# Mutations at a nanobody interface with a Streptomyces zincin-like fold protein

The nanobody covered a largely helical surface of its target, a glycoside hydrolase family 20 zincin-like fold domain-containing protein from Streptomyces. One helix presented acidic side chains among small residues, another carried an exposed phenylalanine and an arginine, and loops formed the rim. Every structure and binding outcome described here was predicted by computation, and none was measured.

Target sequence, possibly a single domain of the protein: MPAPTDWTPGPGHYRHTRATRLVADGPEERRVAGTLADDLRAAGHGTVPAVRGGARTGDIVIDVRPDRASLNTEGYELRSGARLSVTAATDTGTFCGTRTVLQLLGRP

Starting nanobody: QVQLQESGGGLVQAGGSLRLSCAVSGIPLHLYHSYWYRQAPGKQRELVAIITRRGYEFYADSAKGRFTISRDNTKNTVYLQMDNLKPEDTAVYYCNARGLLGSYWGQGTQVTVSS

The predicted pose of the binder on its target:
């Protein structure tokens, strides 16, 4: 029986698994998460549920932080660790960040 | 062969309106996210608007309230309605369709807004 697939995007330590969820608390984040879930399914990553609440190891977190005004409209921060975080000042910025997430994850 | 062809640009007075079109062949546009970008002389290319596969719309701050992105799947065409145009909207406007593993660009259409 093959072991579960571990996939680490570079230059992070993030590990994508079949238990991965999309964490999105507000309505702006949830629109972005819904689109990302759809694209992940199309890319062959199966159903990746969008949830609210606290993040766990392996989750992808979408976080609109208007207090990060130094980022431009499409600017985002992508942080990799126990979880993968896409943070931007706007929903547009977080959507742009999810495009990089898709590139990093590729196809399984 | 995938082709994106922008049209609808031109010269317009400040306060006026234009509707840009991006006719797409070679891919079914509704399976792609569609983008409008613009680039003014001497400036970096900047995002203007996005319509996702699911139909969600996102706008740059400079476009909010004045510009509307839309898509007609039967014509395989994405649009940008630009109202209350300002001289700072003067730029070459590019459409972009982005799928899972790649993206496709049009050649751009010039929009010039006179004061």
């Amino acid at each position: 029986m093959p072991a579960p697939t571990d996939w680490t995007p570079g230059p992070g330590h993030y590990r994508h698994t079949r238990a991965t969820r999309l964490v999105a608390d507000g309505p702006e984040e949830r629109r972005v998460a819904g689109t990302l879930a759809d694209d992940l399914r199309a890319a062959g990553h199966g159903t990746v549920p969008a949830v609210r609440g606290g993040a766990r190891t392996g989750d992808i977190v979408i976080d609109v932080r208007p207090d990060r005004a130094s980022l431009n409209t499409e600017g985002y921060e992508l942080r990799s660790g126990a979880r993968l975080s896409v943070t931007a000042a706007t929903d547009t910025g977080t959507f742009c960040g999810t495009r990089t997430v898709l590139q990093l994850l590729g196809r399984p | 062969q995938v082709q994106l062809q922008e049209s609808g640009g031109g010269l317009v007075q400040a306060g006026g309106s234009l509707r840009l079109s991006c006719a797409v062949s070679g891919i079914p546009l509704h399976l792609y996210h569609s983008y409008w970008y613009r680039q003014a002389p001497g400036k970096q290319r900047e995002l203007v608007a996005i319509i996702t596969r699911r139909g969600y719309e996102f706008y740059a701050d400079s476009a909010k309230g004045r510009f509307t992105i839309s898509r007609d799947n039967t014509k395989n065409t994405v649009y940008l309605q630009m109202d209350n145009l300002k001289p700072e909207d003067t730029a070459v406007y590019y459409c972009n369709a982005r799928g899972l593993l790649g993206s496709y660009w049009g050649q751009g259409t010039q929009v010039t807004v006179s004061s």

Residues were numbered sequentially along each chain, without an antibody numbering scheme. Of the nanobody's three binding loops, CDR2 supplied most of the starting contacts, with CDR1, CDR3 and the framework adding the rest. A script chose the mutations, and each trial was built on and compared with the current lead, the best design up to that point.

## The CDR2 aromatic residues and the CDR3 edge

In trial 1, Phe58His + Leu100Asp underperformed the starting design in silico by a wide margin. Phe58 in CDR2 had rested against target Arg31, Val32, Asp91, Thr92 and Phe95, bridging both helices, while Leu100 in CDR3 had touched target Ala43. The variant could not be placed reliably on the target. Polar groups probably suited these packing sites poorly, although the effects of the two mutations could not be separated.

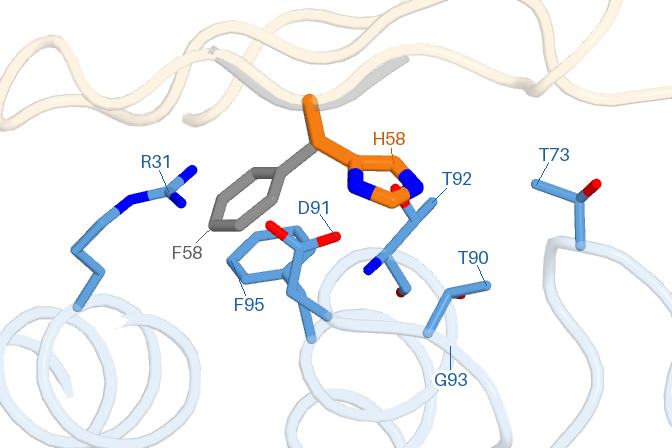
Phe58His is overlaid on the earlier pose near target Arg31, Asp91, Thr92 and Phe95, with the old side chain gray, the new one orange and target residues blue. The close-ups each come from a single predicted structure, whose polar contacts are dashed; the text counts only contacts that most of the models share.

Trial 2 introduced Tyr56Phe, and predicted binding was essentially unchanged. Either ring at this CDR2 position lay against target Arg31, suggesting that the hydroxyl contributed little. Binder Tyr35 picked up a contact with target Met1, but the starting design remained the current lead.

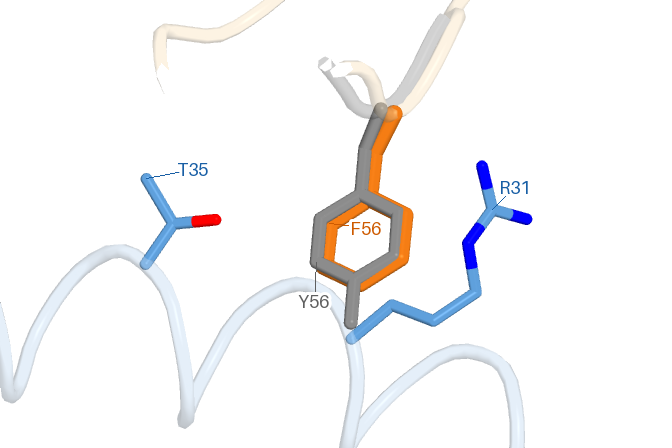
Tyr56Phe is shown beside target Arg31 and Thr35.

With Leu101Ile in trial 3, predicted binding was far weaker. Leu101 in CDR3 had made no persistent contact with the target, yet its isomer left the complex without a dependable arrangement. Isoleucine branches closer to the backbone and can alter the shape of a loop, but the contacts did not explain this result.

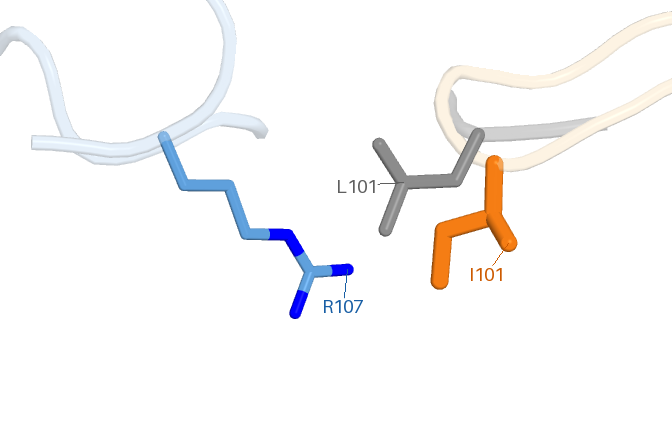
Leu101Ile is superimposed on the earlier pose, with target Arg107 drawn.

Tyr59Thr + Leu100Phe, in trial 4, was far inferior by the score. Tyr59 in CDR2 had formed a backbone hydrogen bond to target Thr92, and binder Leu100 had lain against target Ala43. No reliable complex emerged for the variant. Threonine could in principle have kept a backbone bond, so a change in local conformation or crowding by the larger ring at position 100 may have been responsible.

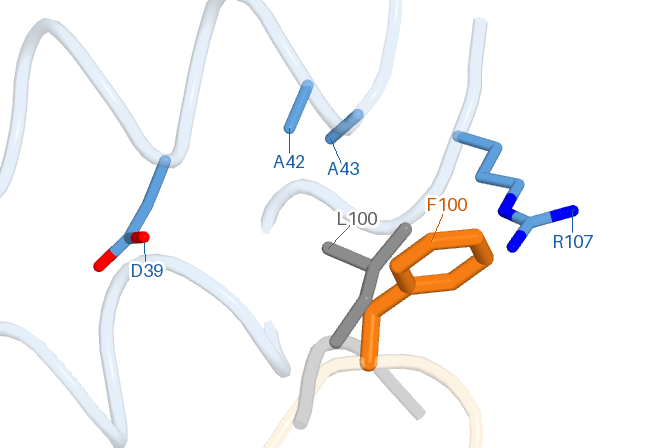
Leu100Phe is laid onto the earlier pose among target Asp39, Ala42, Ala43 and Arg107.

Trial 5 tested Phe58Tyr alone, which heavily underperformed the current lead in silico. The only addition was a hydroxyl on the ring that sat between target Val32, Thr92 and Phe95, yet the binding mode became uncertain. The starting interface may have had difficulty accommodating that polar group, although no reliable contacts were available to confirm this.

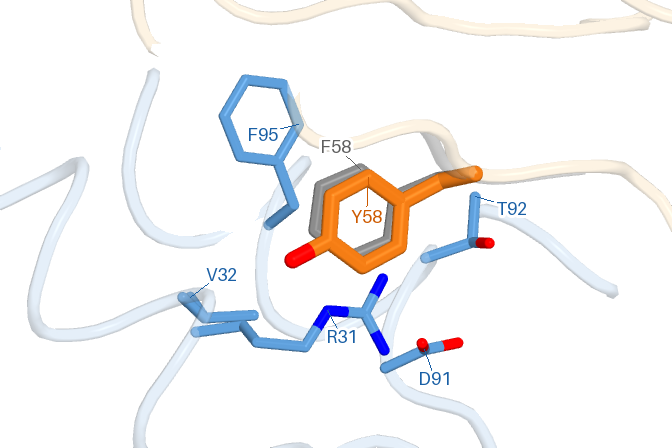
Phe58Tyr is placed on the earlier pose with target Arg31, Val32, Asp91, Thr92 and Phe95.

## The acidic helix and the surface around target Phe95

In trial 6, His33Gln + Arg53Lys made predicted binding much weaker. His33 in CDR1 had hydrogen-bonded to target Asp39 and Arg99 and leaned on Phe95. Arg53 in CDR2 had formed a salt bridge with target Asp39 and a hydrogen bond to the backbone of Asp38. The variant had no well-defined position on the target. Because glutamine can still form hydrogen bonds and lysine is still positive, side-chain shape probably mattered at one or both sites.

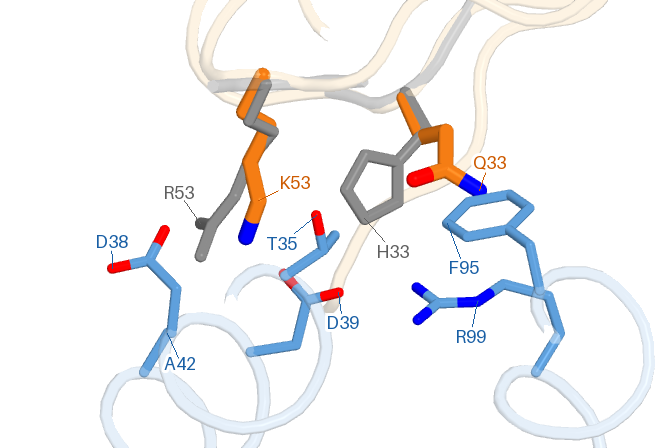
His33Gln + Arg53Lys is overlaid on the earlier pose near target Asp38, Asp39, Phe95 and Arg99.

Trial 7 combined Ile50Trp + Thr52Met and was markedly inferior by the score. Both original CDR2 residues had contacted target Phe95, and Thr52 had also met target Thr35. Each replacement was larger, and no trustworthy fit was found. Overfilling of a closely packed region was a plausible cause, though neither mutation was tested alone.

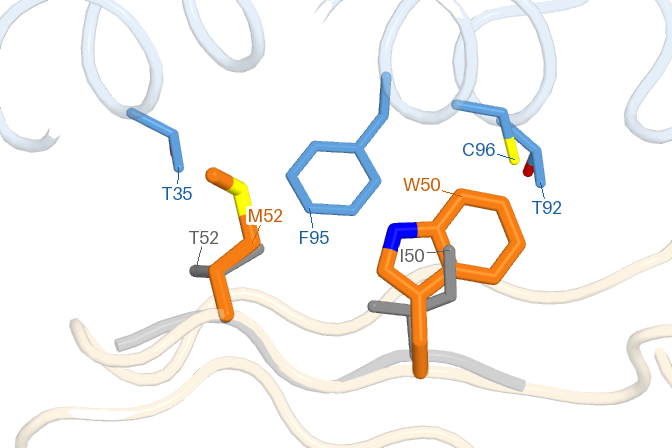
Ile50Trp + Thr52Met is superimposed on the earlier pose beside target Thr35, Thr92, Phe95 and Cys96.

Glu57Gln + Phe58Tyr, in trial 8, underperformed greatly in silico. Glu57 in CDR2 had made a backbone hydrogen bond to target Arg31, next to the site filled by binder Phe58, and the variant could not be positioned with confidence. Phe58Tyr had already caused a large loss in this same background, so the trial revealed little about removing the charge at position 57.

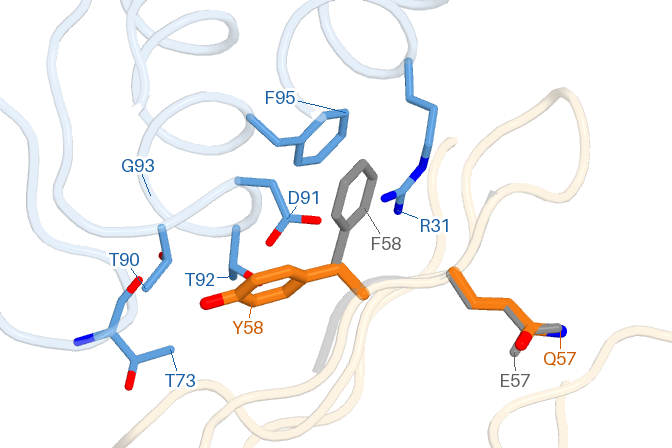
Glu57Gln + Phe58Tyr is laid onto the earlier pose near target Arg31, Asp91, Thr92 and Phe95.

Thr52Asp, in trial 9, outperformed the starting design in silico by a wide margin and became the current lead. Asp52 preserved the packing against target Thr35 and Phe95 and added a hydrogen bond to Thr35. A short carboxylate is a good acceptor for a threonine hydroxyl, which probably contributed to the gain. The framework contacts also shifted: binder Asp61 gained a backbone hydrogen bond to target Thr73, while binder Leu47 lost its backbone bond to target Glu74.

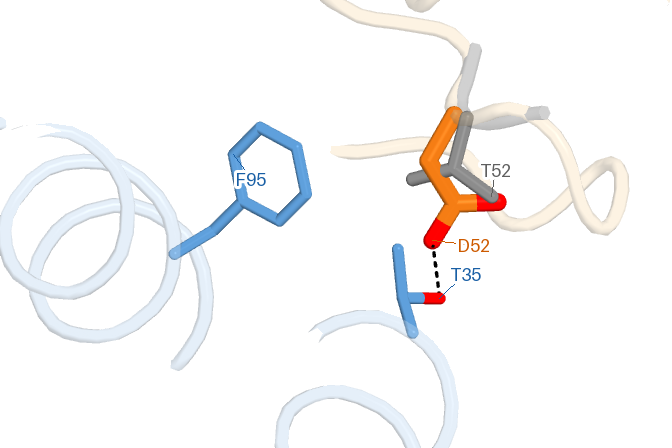
Thr52Asp is shown with target Thr35 and Phe95.

Trial 10 applied Arg54Gly to this design, and predicted binding became far weaker. Arg54 in CDR2 had lain along target Gly34 and Thr35, hydrogen-bonded to the Gly34 backbone and formed a salt bridge with Asp38. With glycine, no convincing complex was obtained. Loss of this long, positive side chain against the acidic helix was the likely cause, perhaps compounded by a more flexible loop.

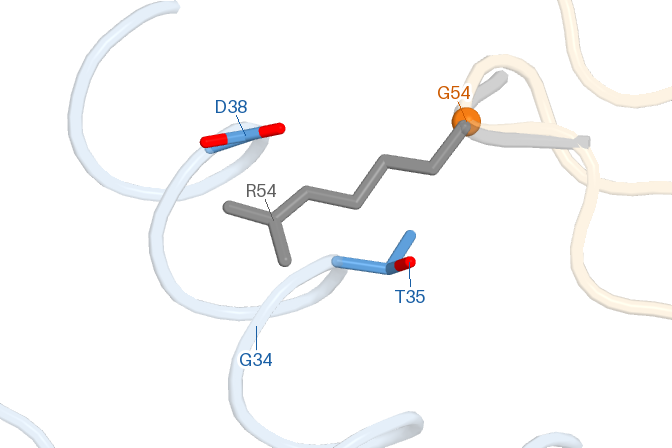
Arg54Gly is placed on the earlier pose beside target Gly34, Thr35 and Asp38.

## The CDR2 and CDR3 contacts and the target's amino terminus

Phe58Tyr + Leu100Ile, in trial 11, was superior by the score, and both mutations joined Asp52 in the current lead. Tyr58 met the same target residues as the phenylalanine it replaced, namely Val32, Asp91, Thr92 and Phe95. Ile100 kept the leucine's contacts with target Ala42 and Ala43 and also reached Asp39. That broader packing may have explained the gain, but it was not isolated. The contrast with trial 5 suggested that tolerance of tyrosine depended on binder Asp52, Ile100 or both.

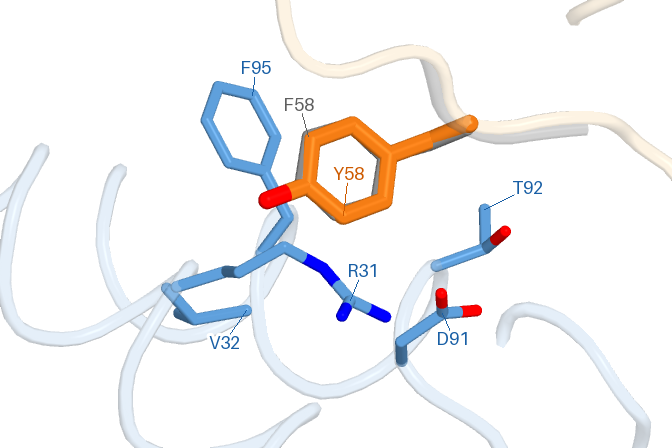
Phe58Tyr is shown among target Arg31, Val32, Asp91, Thr92 and Phe95.

In trial 12, Asp52Gln + Ile100Lys was far inferior to the current lead by the score. Asp52 had hydrogen-bonded to target Thr35, and Ile100 had covered target Asp39, Ala42 and Ala43. The variant's placement was unresolved. Glutamine, like methionine earlier, may have been too long for position 52. Alternatively, lysine, like aspartate at position 100 earlier, may have brought an unsuitable charge to the alanine patch.

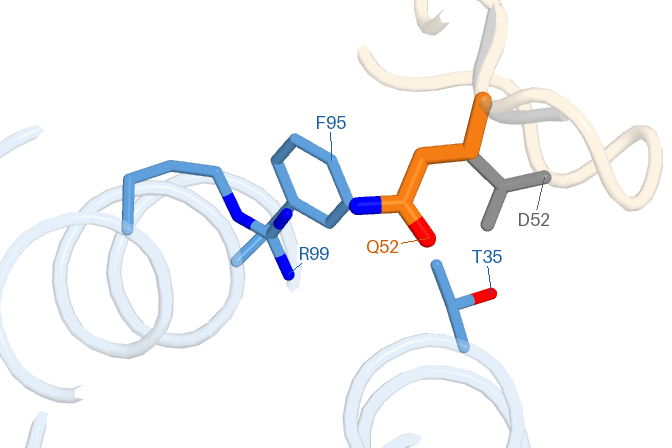
Asp52Gln is overlaid on the earlier pose near target Thr35, Phe95 and Arg99.

Trial 13 reversed a CDR3 charge with Arg98Glu, which gave stronger predicted binding and was carried forward. Arg98 had rested on target Met1, whereas Glu98 only grazed Met1 and Arg99. Elsewhere, binder Tyr35 gained packing against target Phe95, framework Tyr37 formed a hydrogen bond to the backbone of target Met1, and framework Ala60 met target Glu74. Replacing a positive charge near target Arg99 may have relieved repulsion and let the surrounding surface settle closer, although no salt bridge to Glu98 appeared.

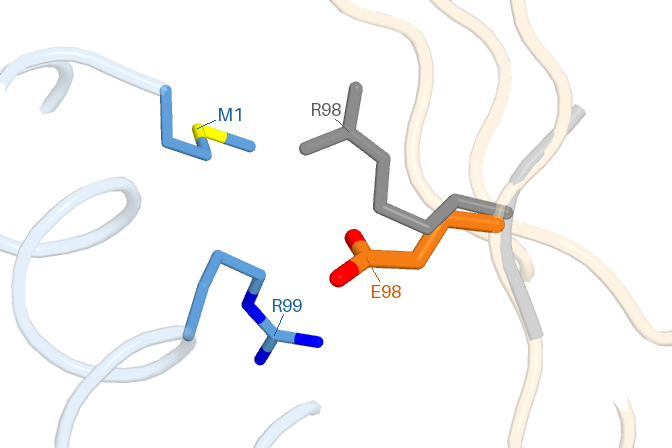
Arg98Glu is shown with target Met1 and Arg99.

The reversion Tyr58Phe, in trial 14, performed on a par with the current lead in silico, so Tyr58 stayed. The ring still contacted target Val32, Asp91, Thr92 and Phe95, although binder Tyr37 lost its bond to the target Met1 backbone. Neither that bond nor the hydroxyl at position 58 seemed essential here. This pointed indirectly to Ile100 as the more useful change in trial 11.

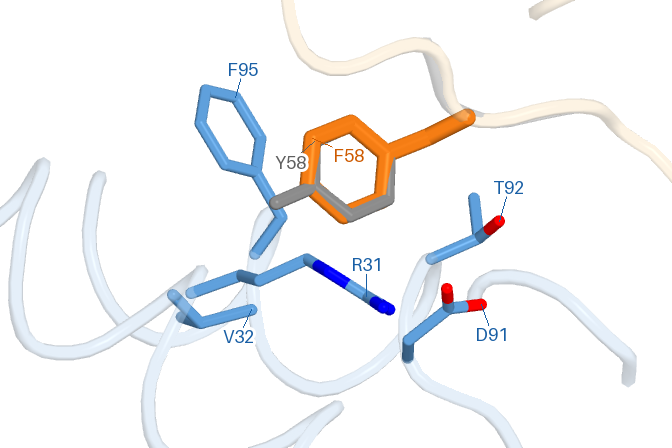
Tyr58Phe is drawn amid target Arg31, Val32, Asp91, Thr92 and Phe95.

## The CDR1 face and the flanks of the site

With Tyr35Asp in trial 15, predicted binding was much weaker. Tyr35 in CDR1 had packed against target Met1 and Phe95, and the variant yielded no dependable binding geometry. A short, charged side chain probably could not replace an aromatic ring against these nonpolar partners, and it would also have been costly to bury.

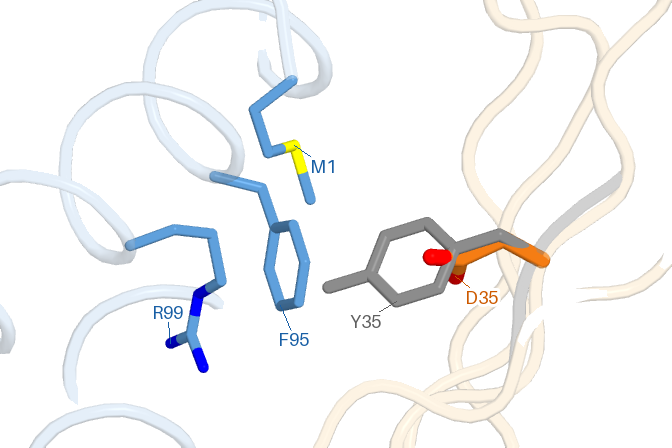
Tyr35Asp is superimposed on the earlier pose beside target Met1, Phe95 and Arg99.

Leu101Ala, in trial 16, was about level with the current lead by the score and was not retained. Leu101 had only brushed target Arg107, and alanine made no lasting contact. The leucine therefore appeared dispensable in this design. The loss with isoleucine in trial 3 may instead have reflected its branching or the earlier background.

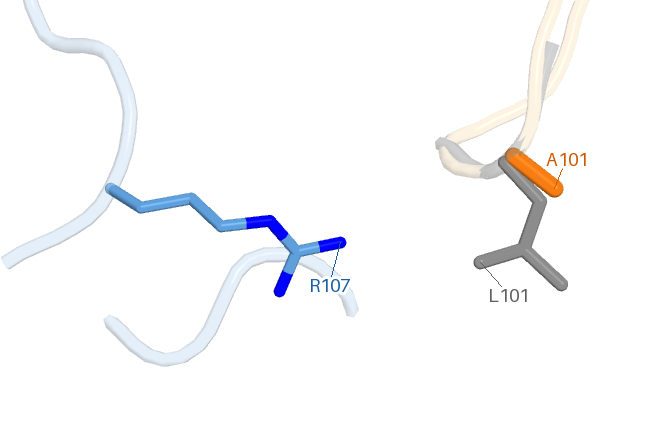
Leu101Ala is shown with target Arg107.

Trial 17 introduced Arg53Phe, which left predicted binding about the same and was not adopted. The arginine's salt bridge with target Asp39 and its hydrogen bond to the Asp38 backbone gave way to ring packing against Thr35, Asp38 and Asp39. Binder His33 also stopped packing against target Asp39. The ring's surface contact apparently offset the lost polar bonds, so a positive charge did not seem necessary at this position.

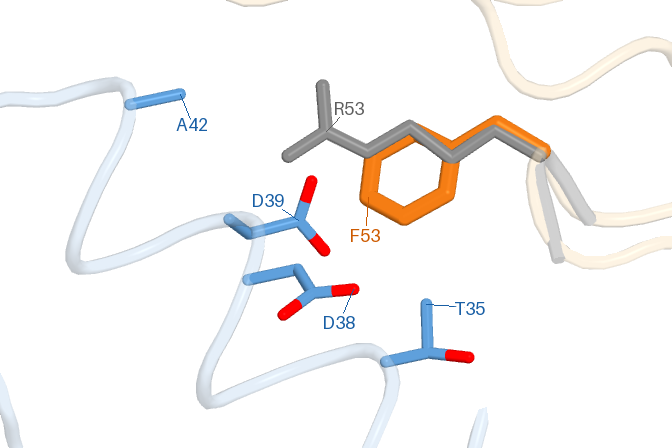
Arg53Phe is shown beside target Thr35, Asp38, Asp39 and Ala42.

## The interface as a whole

The best design was the one from trial 13, carrying Thr52Asp + Phe58Tyr + Arg98Glu + Leu100Ile. It far outperformed the starting nanobody in silico, and its interface was predicted with confidence.

Final nanobody: QVQLQESGGGLVQAGGSLRLSCAVSGIPLHLYHSYWYRQAPGKQRELVAIIDRRGYEYYADSAKGRFTISRDNTKNTVYLQMDNLKPEDTAVYYCNAEGILGSYWGQGTQVTVSS

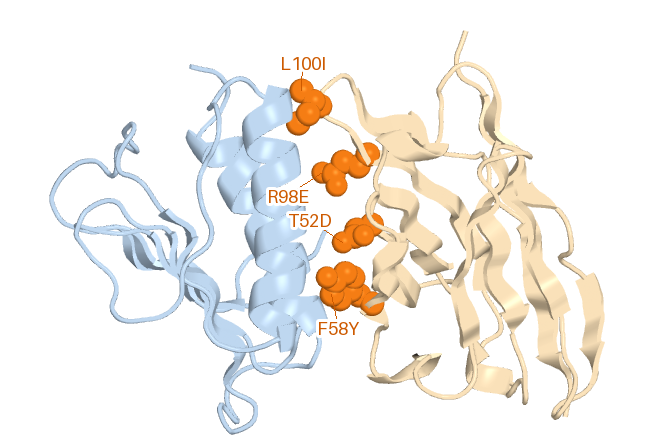
The whole final complex is shown with the target pale blue, the binder pale orange and the side chains that differ from the start as orange spheres.

The predictions favored a binder that surrounded target Phe95 with closely fitting side chains: His33, Tyr35, Ile50 and an aromatic ring at position 58. Phenylalanine served at that position in both early and late designs, whereas tyrosine was tolerated only alongside other mutations. Along the acidic helix, they favored a short hydrogen-bond acceptor at binder position 52 for target Thr35, and an arginine at position 54 for target Asp38. In CDR3, they favored a medium-sized aliphatic residue at position 100 over the target's alanines, and glutamate over arginine at position 98, near target Arg99.

Binder positions 53 and 56 accepted phenylalanine, and position 101 accepted alanine, with little predicted effect. The predictions disfavored replacing the Tyr35 ring with an acid, removing the Arg54 side chain and, in the starting design, placing isoleucine at position 101. On the less certain evidence of paired mutations, they also disfavored larger side chains at positions 50 and 52, histidine at position 58, the joint change His33Gln + Arg53Lys, and a charge or a bulky ring at position 100.